# Substitutions in an antibody Fv against a Lactonifactor XRE-family regulator

The target is a transcriptional regulator from Lactonifactor with an XRE-family helix-turn-helix domain, the kind of fold that typically binds DNA. Both the structures and the changes in binding described here are computed; none has been measured.

Target sequence: MDFQTNLRCLRKAKGLTQQEMADIFNLQRQSYCNYENGHRMPPMDLLVAMADFFSVSLDVLVRGTVALEDQHNPTLPVLTRETIYILTAYQKLPPSTRKELIDYLTFKLERLSD

Starting antibody, heavy then light variable domain: VH: EVQLVESGGGLVQPGGSLRLSCAASGFTLSDNGMSWVRQAPGKGLEWVSVILGSGLIGYADSVKGRFTISRHNSKNTLYLQMNSLRAEDTAVYYCARLNLDDSVWGQGTTVTVSS VL: DIVMTQSPSFLSASVGDRVTITCRASQGIRFFLAWYQQKPGKAPKLLIYAASSLQSGVPSRFSGSGSGTEFTLTISSLQPEDFATYYCQQHYDPLSLTFGQGTKLEIK

Backbone model:
């Protein structure tokens, strides 16, 4: 997973617009848009601020699932670290936010159909 | 070539009103948080108000209820409506864009509140 | 509002001296801290952003450090043009962009 996709997913999970993200970090709106569109990577200080704001590690923000890739081929597949994180995080979300997440997932799955 | 130019300062009696304007050029005002910052004679900088690009507004406690920040997007102009003015409101008023890694300031406009 | 307290309020120093100005926040602000320089009759100029990042065009003798609640601006070798008033400013709360009270740096 790439940084711009992870950033967009995290923003939408919080129910925030791109302008609201720009406001939080004192950015011009276009500067923030360029991070989500893949035109620029934020400087390290800003990456740390974004990770802190979303309460995720830099690895989660930048690479998505580095630790979870180690569990793609389990010999005893009960639950993966990724699956545990998703279920735990989902259960902590308010109902409106859960709906937003489901709507986003549905949208992405529809984009995979021909 | 980014510029902010304040206007509308002057002498006013206590209890009076004044509207400050700030014309922005070289950038879109509504894509940014825009602030008013004031400095009383011989004193430090005091943040007064902000309007965010999203439209959310913050005020310093000292001006809340008396001052109103606003903008006119098509004119690319920021405003500060100041009502119920007091002697302690006497200051140079700066219009400022206070971004994470940049700042743009006007030259300031002077407001004097005296009897 | 997040209260920003600078120390000292007034500093007298000679050209070539190393000077240090501190800024303390009333709550954690991570690294959302800027340092400004202001000369008489002029608008403030941004020196340091994000606590430690040097703004373009600012001499390398200026440096910033700190995070959380305690921050430091350092001038490694004071020059004649550095005599000015210095302010810290937090932007952790985007709806309340408070400044410290300032530190006036004068020639000894």
């Amino acid at each position: 997973m790439d940084f711009q996709t992870n950033l967009r997913c995290l923003r939408k999970a919080k129910g925030l617009t791109q302008q609201e993200m720009a406001d939080i970090f004192n950015l011009q709106r276009q500067s923030y848009c360029n991070y989500e569109n893949g035109h620029r990577m934020p400087p390290m200080d800003l990456l740390v601020a974004m990770a802190d704001f979303f309460s995720v590690s830099l690895d989660v923000l930048v690479r998505g699932t580095v630790a979870l890739e180690d569990q793609h081929n389990p010999t005893l597949p009960v639950l993966t670290r990724e699956t545990i994180y998703i279920l735990t995080a989902y259960q902590k979300l308010p109902p409106s936010t859960r709906k937003e997440l489901i709507d986003y997932l549905t949208f992405k799955l529809e984009r995979l159909s021909d | 070539e980014v510029q902010l130019v304040e206007s509308g300062g002057g002498l006013v009696q206590p209890g009076g009103s004044l509207r400050l304007s700030c014309a922005a050029s070289g950038f879109t005002l509504s894509d940014n948080g825009m602030s008013w910052v004031r400095q009383a004679p011989g004193k430090g900088l005091e943040w007064v108000s902000v309007i965010l690009g999203s439209g959310l507004i913050g005020y310093a406690d000292s001006v809340k209820g008396r001052f109103t920040i606003s903008r006119h997007n098509s004119k690319n102009t920021l405003y500060l409506q100041m009502n119920s003015l007091r002697a302690e409101d006497t200051a140079v008023y700066y219009c400022a864009r206070l971004n994470l890694d940049d700042s743009v300031w006007g030259q300031g406009t002077t407001v004097t509140v005296s009897s | 509002d997040i209260v920003m307290t600078q120390s000292p309020s007034f500093l007298s120093a000679s050209v070539g001296d190393r000077v240090t100005i501190t800024c303390r926040a009333s709550q954690g602000i991570r690294f959302f801290l800027a340092w400004y320089q202001q000369k008489p009759g002029k608008a403030p100029k941004l020196l340091i952003y994000a606590a430690s990042s040097l703004q373009s065009g600012v001499p390398s003798r200026f440096s910033g450090s700190g995070s959380g609640t305690e921050f430091t601006l350092t001038i490694s070798s004071l020059q004649p043009e550095d005599f000015a008033t210095y302010y810290c400013q937090q932007h952790y709360d985007p709806l309340s962009l408070t400044f410290g009270q300032g530190t006036k740096l004068e020639i000894k």

Residues are numbered sequentially along each chain, not by an antibody scheme. H: and L: mark the binder's heavy and light chains, and target residues are called out as such.

In the starting model, the antibody sits over a loop of the target, Asn26 to Gln28, and the helical surfaces on either side. The heavy chain covers one side. In CDR-H2, the backbones of H:Gly53 and H:Ser54 and the side chain of H:Ser54 hydrogen-bond to target Asp23, while H:Leu52 rests against the same residue. In CDR-H3, the side chain of H:Asn99 hydrogen-bonds to the backbone of target Asn26, and H:Leu100 pairs with it backbone to backbone while touching target Leu27 and Leu46. The light chain covers the other side: L:Arg30 forms a salt bridge with target Asp52, L:Phe31 and L:Phe32 lie on an apolar patch that includes target Phe25, Val48 and Ala49, and L:His91 hydrogen-bonds to target Asn26.

## H:asparagine 99 to aspartate

The first round makes one substitution in CDR-H3, H:asparagine 99 to aspartate, and computed binding goes down sharply. In the parent sequence, the Asn99 side chain hydrogen-bonds to the backbone of target Asn26. With aspartate, the model no longer settles on a reliable placement of the antibody, so no new contacts can be read. A likely reason is charge: the change puts a negative side chain on a target surface that already carries Asp23, Asp45 and Asp52. The parent sequence is kept.

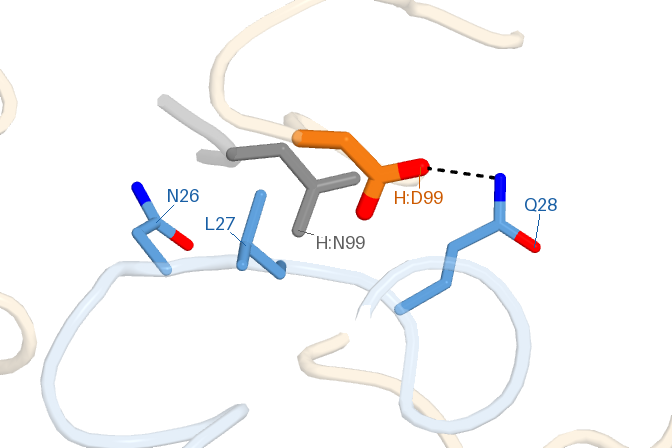
Close-up of H:asparagine 99 to aspartate, with the old side chain in gray, the new one in orange and target Asn26, Leu27 and Gln28 in blue. These views use one predicted model apiece and draw its polar contacts as dashes; the text counts only contacts that most of the models share.

## L:proline 94 to glycine

Next comes L:proline 94 to glycine, in CDR-L3. The predicted effect is strongly negative. Pro94 makes only light contact with target Asp23, Ile24 and Asn26, so lost contact alone hardly accounts for so large a drop. Glycine is far more flexible than proline, and the loop may lose the shape that suits this surface. The variant has no dependable pose, and the parent sequence stays unchanged.

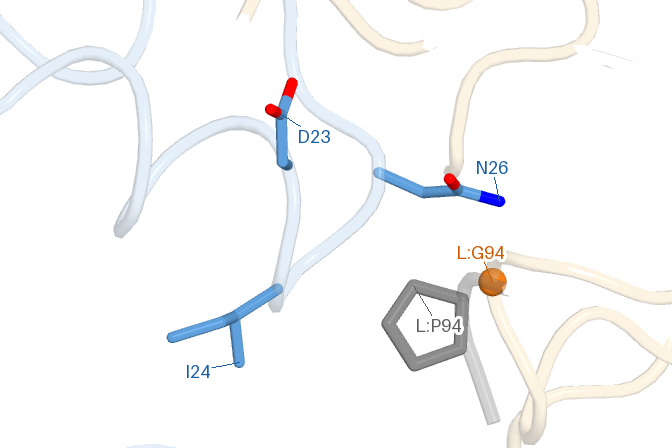
Close-up of L:proline 94 to glycine beside target Asp23, Ile24 and Asn26.

## H:serine 54 to lysine, H:leucine 100 to methionine and L:alanine 50 to tyrosine

This round combines H:serine 54 to lysine in CDR-H2, H:leucine 100 to methionine in CDR-H3 and L:alanine 50 to tyrosine in CDR-L2. Together they are predicted to diminish binding greatly. Ser54 holds target Asp23 through both backbone and side chain, Leu100 is anchored at target Asn26 and Leu27, and Ala50 only grazes target Asp45. The modelled complex becomes unreliable, and nothing here separates the three effects. One possibility is that the larger side chains at 54 and 50 crowd a surface that small ones fit. None is carried forward.

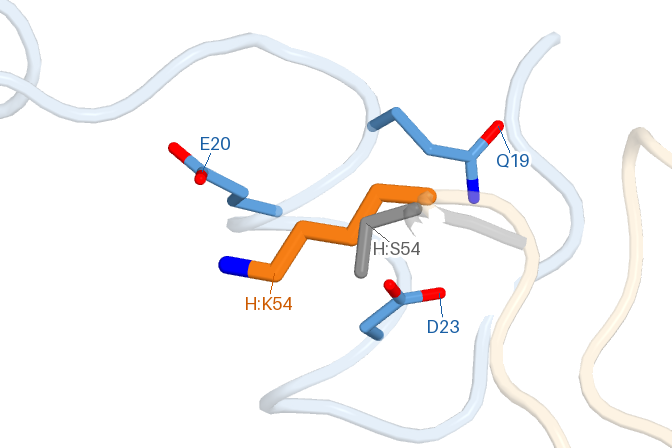
Close-up of H:serine 54 to lysine near target Gln19, Glu20 and Asp23, with the variant laid onto the earlier design's pose.

## H:arginine 97 to tyrosine

With H:arginine 97 to tyrosine, at the start of CDR-H3, the modelled interface deteriorates badly. Arg97 has only a marginal contact with target Gln28, and no trustworthy pose remains to show what Tyr97 does instead. The contacts therefore explain little. The substitution does remove a positive charge facing a target surface with several acidic residues, which may be part of the cost. The parent sequence keeps Arg97.

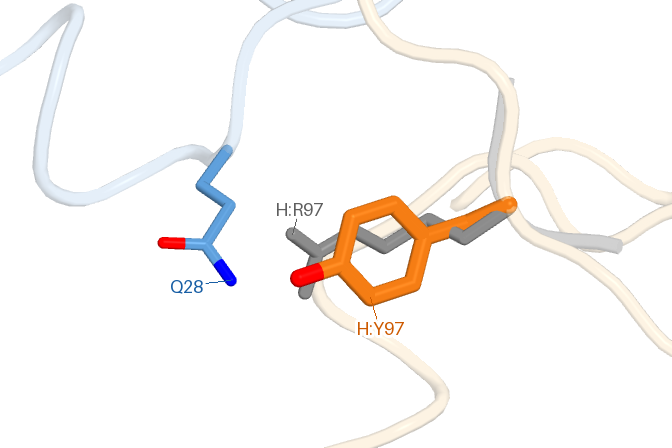
Close-up of H:arginine 97 to tyrosine beside target Gln28.

## H:arginine 97 to lysine, L:histidine 91 to leucine and L:aspartate 93 to asparagine

Here H:arginine 97 to lysine is joined by two CDR-L3 substitutions, L:histidine 91 to leucine and L:aspartate 93 to asparagine. The trio is predicted to boost binding by a large margin, and it becomes the new parent sequence.

Lys97 keeps the positive charge and the same slight contact with target Gln28. Leu91 still lies against target Asn26, but its backbone now makes the hydrogen bond that His91 made before. Residue 93 has no lasting contact with the target in either form. Elsewhere, L:Phe31 reaches target Leu46, while H:Asn99 gives up its hydrogen bond to the backbone of target Asn26. An apolar side chain at L:91 may suit this spot better, but the gain belongs to the three changes together.

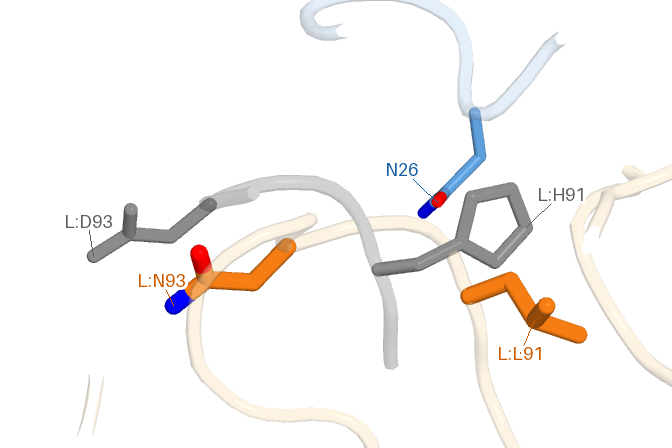
Close-up of L:histidine 91 to leucine and L:aspartate 93 to asparagine near target Asn26.

## H:aspartate 102 to serine, L:phenylalanine 31 to isoleucine and L:proline 94 to lysine

On the new parent sequence, this round places H:aspartate 102 to serine in CDR-H3, L:phenylalanine 31 to isoleucine in CDR-L1 and L:proline 94 to lysine in CDR-L3. Computed binding goes down steeply. Asp102 and Pro94 have only light contacts, with target Gln28 and with target Asp23, Ile24 and Asn26 respectively. Phe31 is more engaged, lying against target Asp45 and Leu46, so its smaller, non-aromatic replacement could be costly. The combination cannot settle that, and the variant's pose is too uncertain to help. All three are dropped.

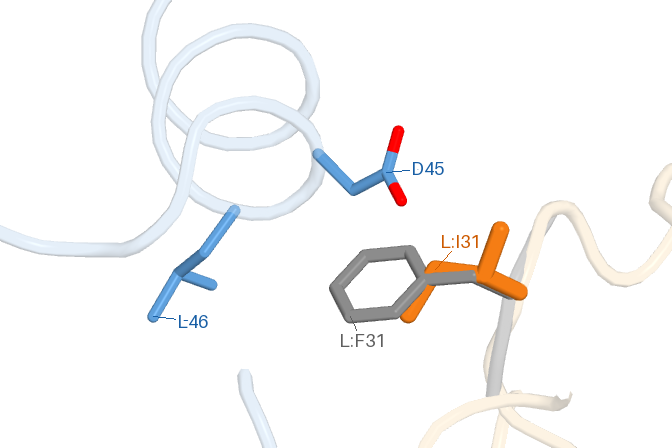
Close-up of L:phenylalanine 31 to isoleucine near target Asp45 and Leu46, with the variant laid onto the earlier design's pose.

## H:leucine 100 to tyrosine

H:leucine 100 to tyrosine, in CDR-H3, is predicted to bind worse, though this is a plain loss rather than a collapse. The pose survives, and Tyr100 even adds contacts: it keeps the backbone pairing with target Asn26, touches target Leu46 and hydrogen-bonds to target Asp45. Meanwhile L:Phe31 loses target Leu46, L:Phe32 loses target Phe25 and L:Arg30 loses target Ala49. The bulkier tyrosine may gain its contacts at the light chain's expense. Leu100 remains in the parent sequence.

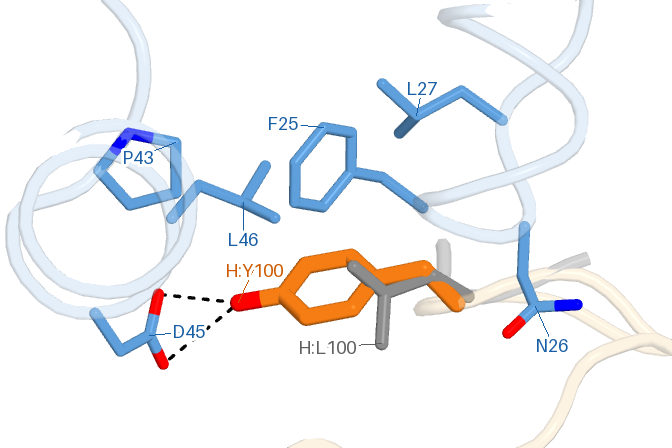
Close-up of H:leucine 100 to tyrosine among target Phe25, Asn26, Leu27, Pro43, Asp45 and Leu46.

## L:phenylalanine 32 to tyrosine

For L:phenylalanine 32 to tyrosine, in CDR-L1, the predicted effect is strongly negative. Phe32 rests firmly against target Phe25; Tyr32 touches target Phe25, Leu46 and Ala49 only lightly. The ring is retained, so the added hydroxyl is the obvious suspect, a polar group among mostly apolar neighbors. The substitution is not kept.

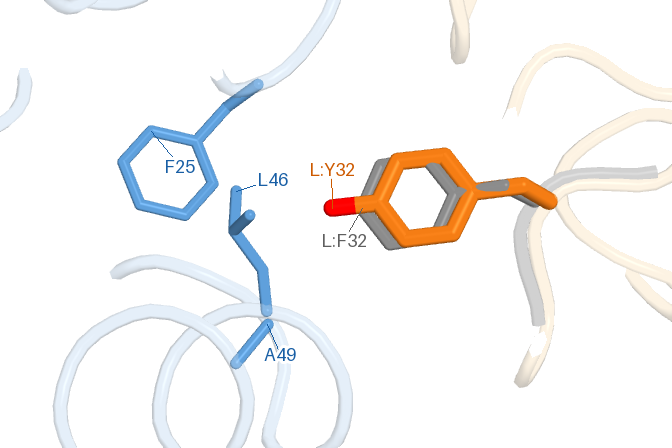
Close-up of L:phenylalanine 32 to tyrosine near target Phe25, Leu46 and Ala49.

## L:phenylalanine 31 to isoleucine

L:phenylalanine 31 to isoleucine now appears by itself, and the modelled interface again deteriorates badly. Ile31 still meets target Asp45 but no longer reaches target Leu46, and neighboring L:Arg30 loses its packing against target Asp52. The smaller side chain probably offers too little surface here. This result shows that the change is harmful alone, although it leaves open what its earlier companions contributed. Phe31 stays.

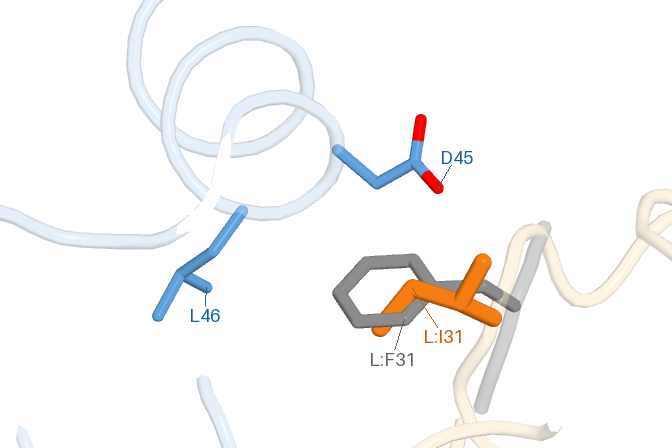
Close-up of L:phenylalanine 31 to isoleucine beside target Asp45 and Leu46.

## H:serine 30 to alanine, H:glycine 53 to serine and L:leucine 91 to aspartate

This round groups H:serine 30 to alanine in CDR-H1, H:glycine 53 to serine in CDR-H2 and L:leucine 91 to aspartate in CDR-L3. As a set, they are predicted to bind far worse. Ser30 only brushes target Gln19, the backbone of Gly53 hydrogen-bonds to target Asp23, and Leu91 contacts target Asn26 through backbone and side chain. Replacing an apolar leucine with a charged aspartate is the most drastic chemical change, yet the blame cannot be assigned without a reliable pose or separate variants. The parent sequence is unchanged.

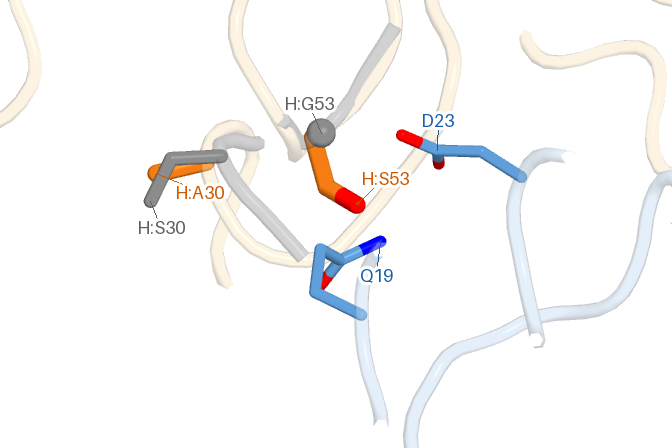
Close-up of H:glycine 53 to serine and H:serine 30 to alanine near target Gln19 and Asp23, with the variant laid onto the earlier design's pose.

## H:leucine 52 to valine, L:arginine 30 to leucine and L:leucine 91 to histidine

The substitutions are H:leucine 52 to valine in CDR-H2, L:arginine 30 to leucine in CDR-L1 and L:leucine 91 to histidine, which restores the starting residue in CDR-L3. Computed binding falls heavily. Leu52 contacts target Asp23, and Arg30 forms the salt bridge with target Asp52. Leucine cannot replace that charge pairing, a plausible part of the loss, but the three effects remain entangled and the variant has no dependable pose. None is adopted.

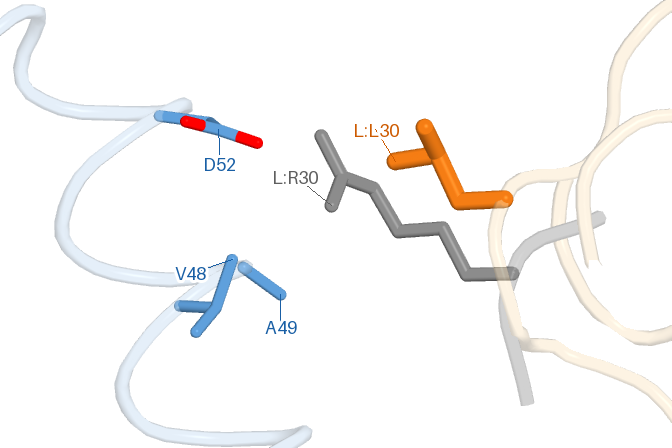
Close-up of L:arginine 30 to leucine near target Val48, Ala49 and Asp52.

## H:leucine 100 to aspartate and L:leucine 91 to isoleucine

Paired here are H:leucine 100 to aspartate in CDR-H3 and L:leucine 91 to isoleucine in CDR-L3, and the pair is predicted to diminish binding greatly. Both parent residues meet target Asn26, and Leu100 also covers target Leu27. A charged aspartate is poorly suited to sit against that leucine, which may explain some of the damage. Isoleucine is a much milder change, but its share is unknown. Both leucines are retained.

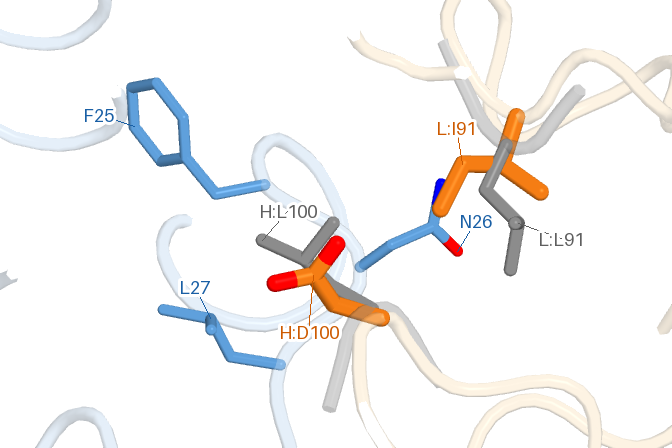
Close-up of H:leucine 100 to aspartate and L:leucine 91 to isoleucine near target Phe25, Asn26 and Leu27.

## L:phenylalanine 32 to tryptophan

With L:phenylalanine 32 to tryptophan, the modelled interface improves clearly, and the variant becomes the parent sequence. Phe32 lies against target Phe25 alone; Trp32 covers target Phe25, Leu46 and Ala49, and its side chain hydrogen-bonds to the backbone of target Phe25. The larger aromatic surface is the likely benefit. Some contacts are given up, including the packing of L:Arg30 against target Asp52 and of L:Leu91 against target Asn26, but the predicted balance is favorable.

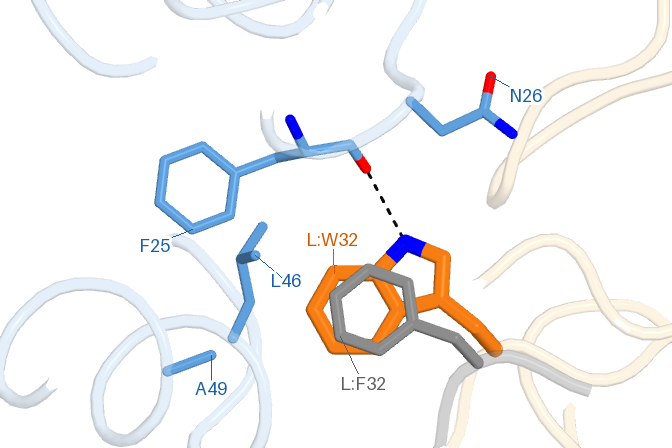
Close-up of L:phenylalanine 32 to tryptophan near target Phe25, Asn26, Leu46 and Ala49.

## H:leucine 52 to lysine and H:asparagine 99 to phenylalanine

This round joins H:leucine 52 to lysine in CDR-H2 with H:asparagine 99 to phenylalanine in CDR-H3. The two together are predicted to bind better, by a clear margin, and both enter the parent sequence. Lys52 stays against target Asp23, as Leu52 did, and adds a hydrogen bond to target Asn26. Phe99 covers the same target residues as Asn99, Leu27 and Gln28. A positive charge beside Asp23 is a sensible match, but how the gain divides between the two is unknown.

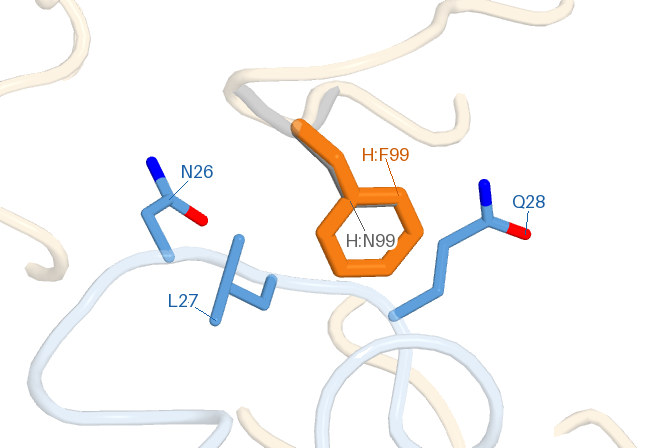
Close-up of H:asparagine 99 to phenylalanine near target Asn26, Leu27 and Gln28, with the old binder laid onto the new pose.

## H:lysine 52 to leucine and L:leucine 91 to histidine

Two positions return to their starting residues: H:lysine 52 to leucine and L:leucine 91 to histidine. The predicted effect is strongly negative. Lys52 gives up its positive charge near target Asp23 and its hydrogen bond to target Asn26, while Leu91 has been contributing a backbone hydrogen bond to that same Asn26. Losing the charge match may hurt, but the two reversals are not separated, and the pose is unreliable. The parent sequence stands.

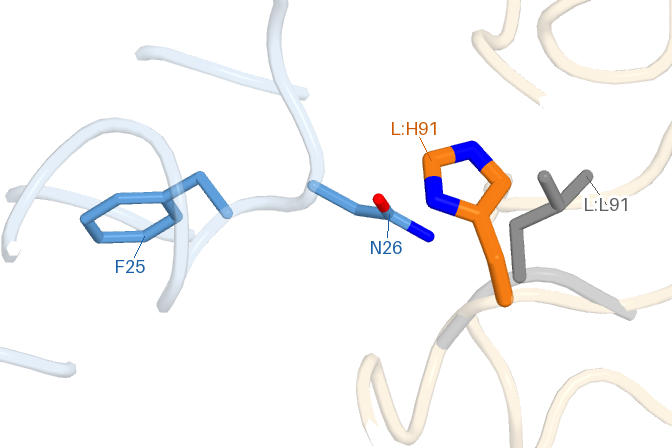
Close-up of L:leucine 91 to histidine near target Phe25 and Asn26, with the variant laid onto the earlier design's pose.

## The final design

The best predicted design is the parent sequence carrying H:Lys52, H:Lys97, H:Phe99, L:Trp32, L:Leu91 and L:Asn93. Its computed binding is far better than that of the starting antibody, and its modelled interface is confident.

Final antibody, heavy then light variable domain: VH: EVQLVESGGGLVQPGGSLRLSCAASGFTLSDNGMSWVRQAPGKGLEWVSVIKGSGLIGYADSVKGRFTISRHNSKNTLYLQMNSLRAEDTAVYYCAKLFLDDSVWGQGTTVTVSS VL: DIVMTQSPSFLSASVGDRVTITCRASQGIRFWLAWYQQKPGKAPKLLIYAASSLQSGVPSRFSGSGSGTEFTLTISSLQPEDFATYYCQQLYNPLSLTFGQGTKLEIK

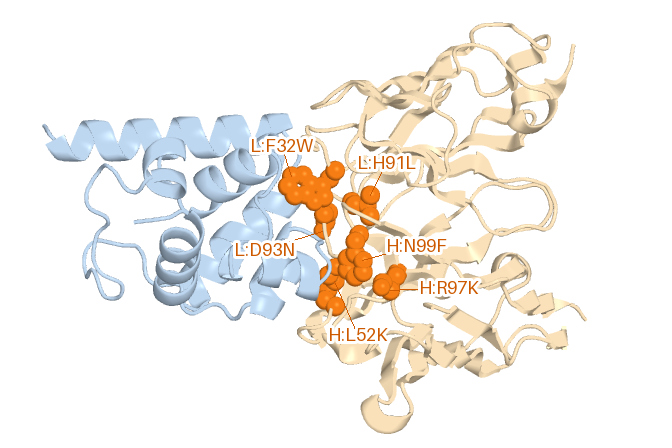
The whole final complex, with the target in pale blue, the binder in pale orange and the side chains that differ from the start as orange spheres.

## What this target wants from a binder

The predictions favor a heavy chain that holds target Asp23 through CDR-H2. The backbones of H:Gly53 and H:Ser54 and the Ser54 side chain do this throughout, and lysine at H:52 adds a matching charge, although its benefit was never isolated. At H:97, a basic residue looks safer than tyrosine.

Around target Asn26 to Gln28, H:100 favors leucine: tyrosine alone is predicted to weaken binding, and methionine and aspartate appear only in failing combinations. H:99 accepts asparagine or, alongside H:Lys52, phenylalanine, but not aspartate. L:91 seems to prefer leucine, since histidine, aspartate and isoleucine all accompany heavy losses, though always with other changes.

The apolar patch at target Phe25, Leu46 and Ala49 calls for broad aromatic side chains in CDR-L1: tryptophan at L:32 rather than tyrosine, and phenylalanine at L:31 rather than isoleucine. Beside them, L:Arg30 supplies the salt bridge to target Asp52 and is worth keeping. L:Pro94 is also best left alone, even though its contacts are slight.

The main things to avoid are new negative charge facing this acidic surface, smaller side chains on the apolar patch, and added flexibility in CDR-L3.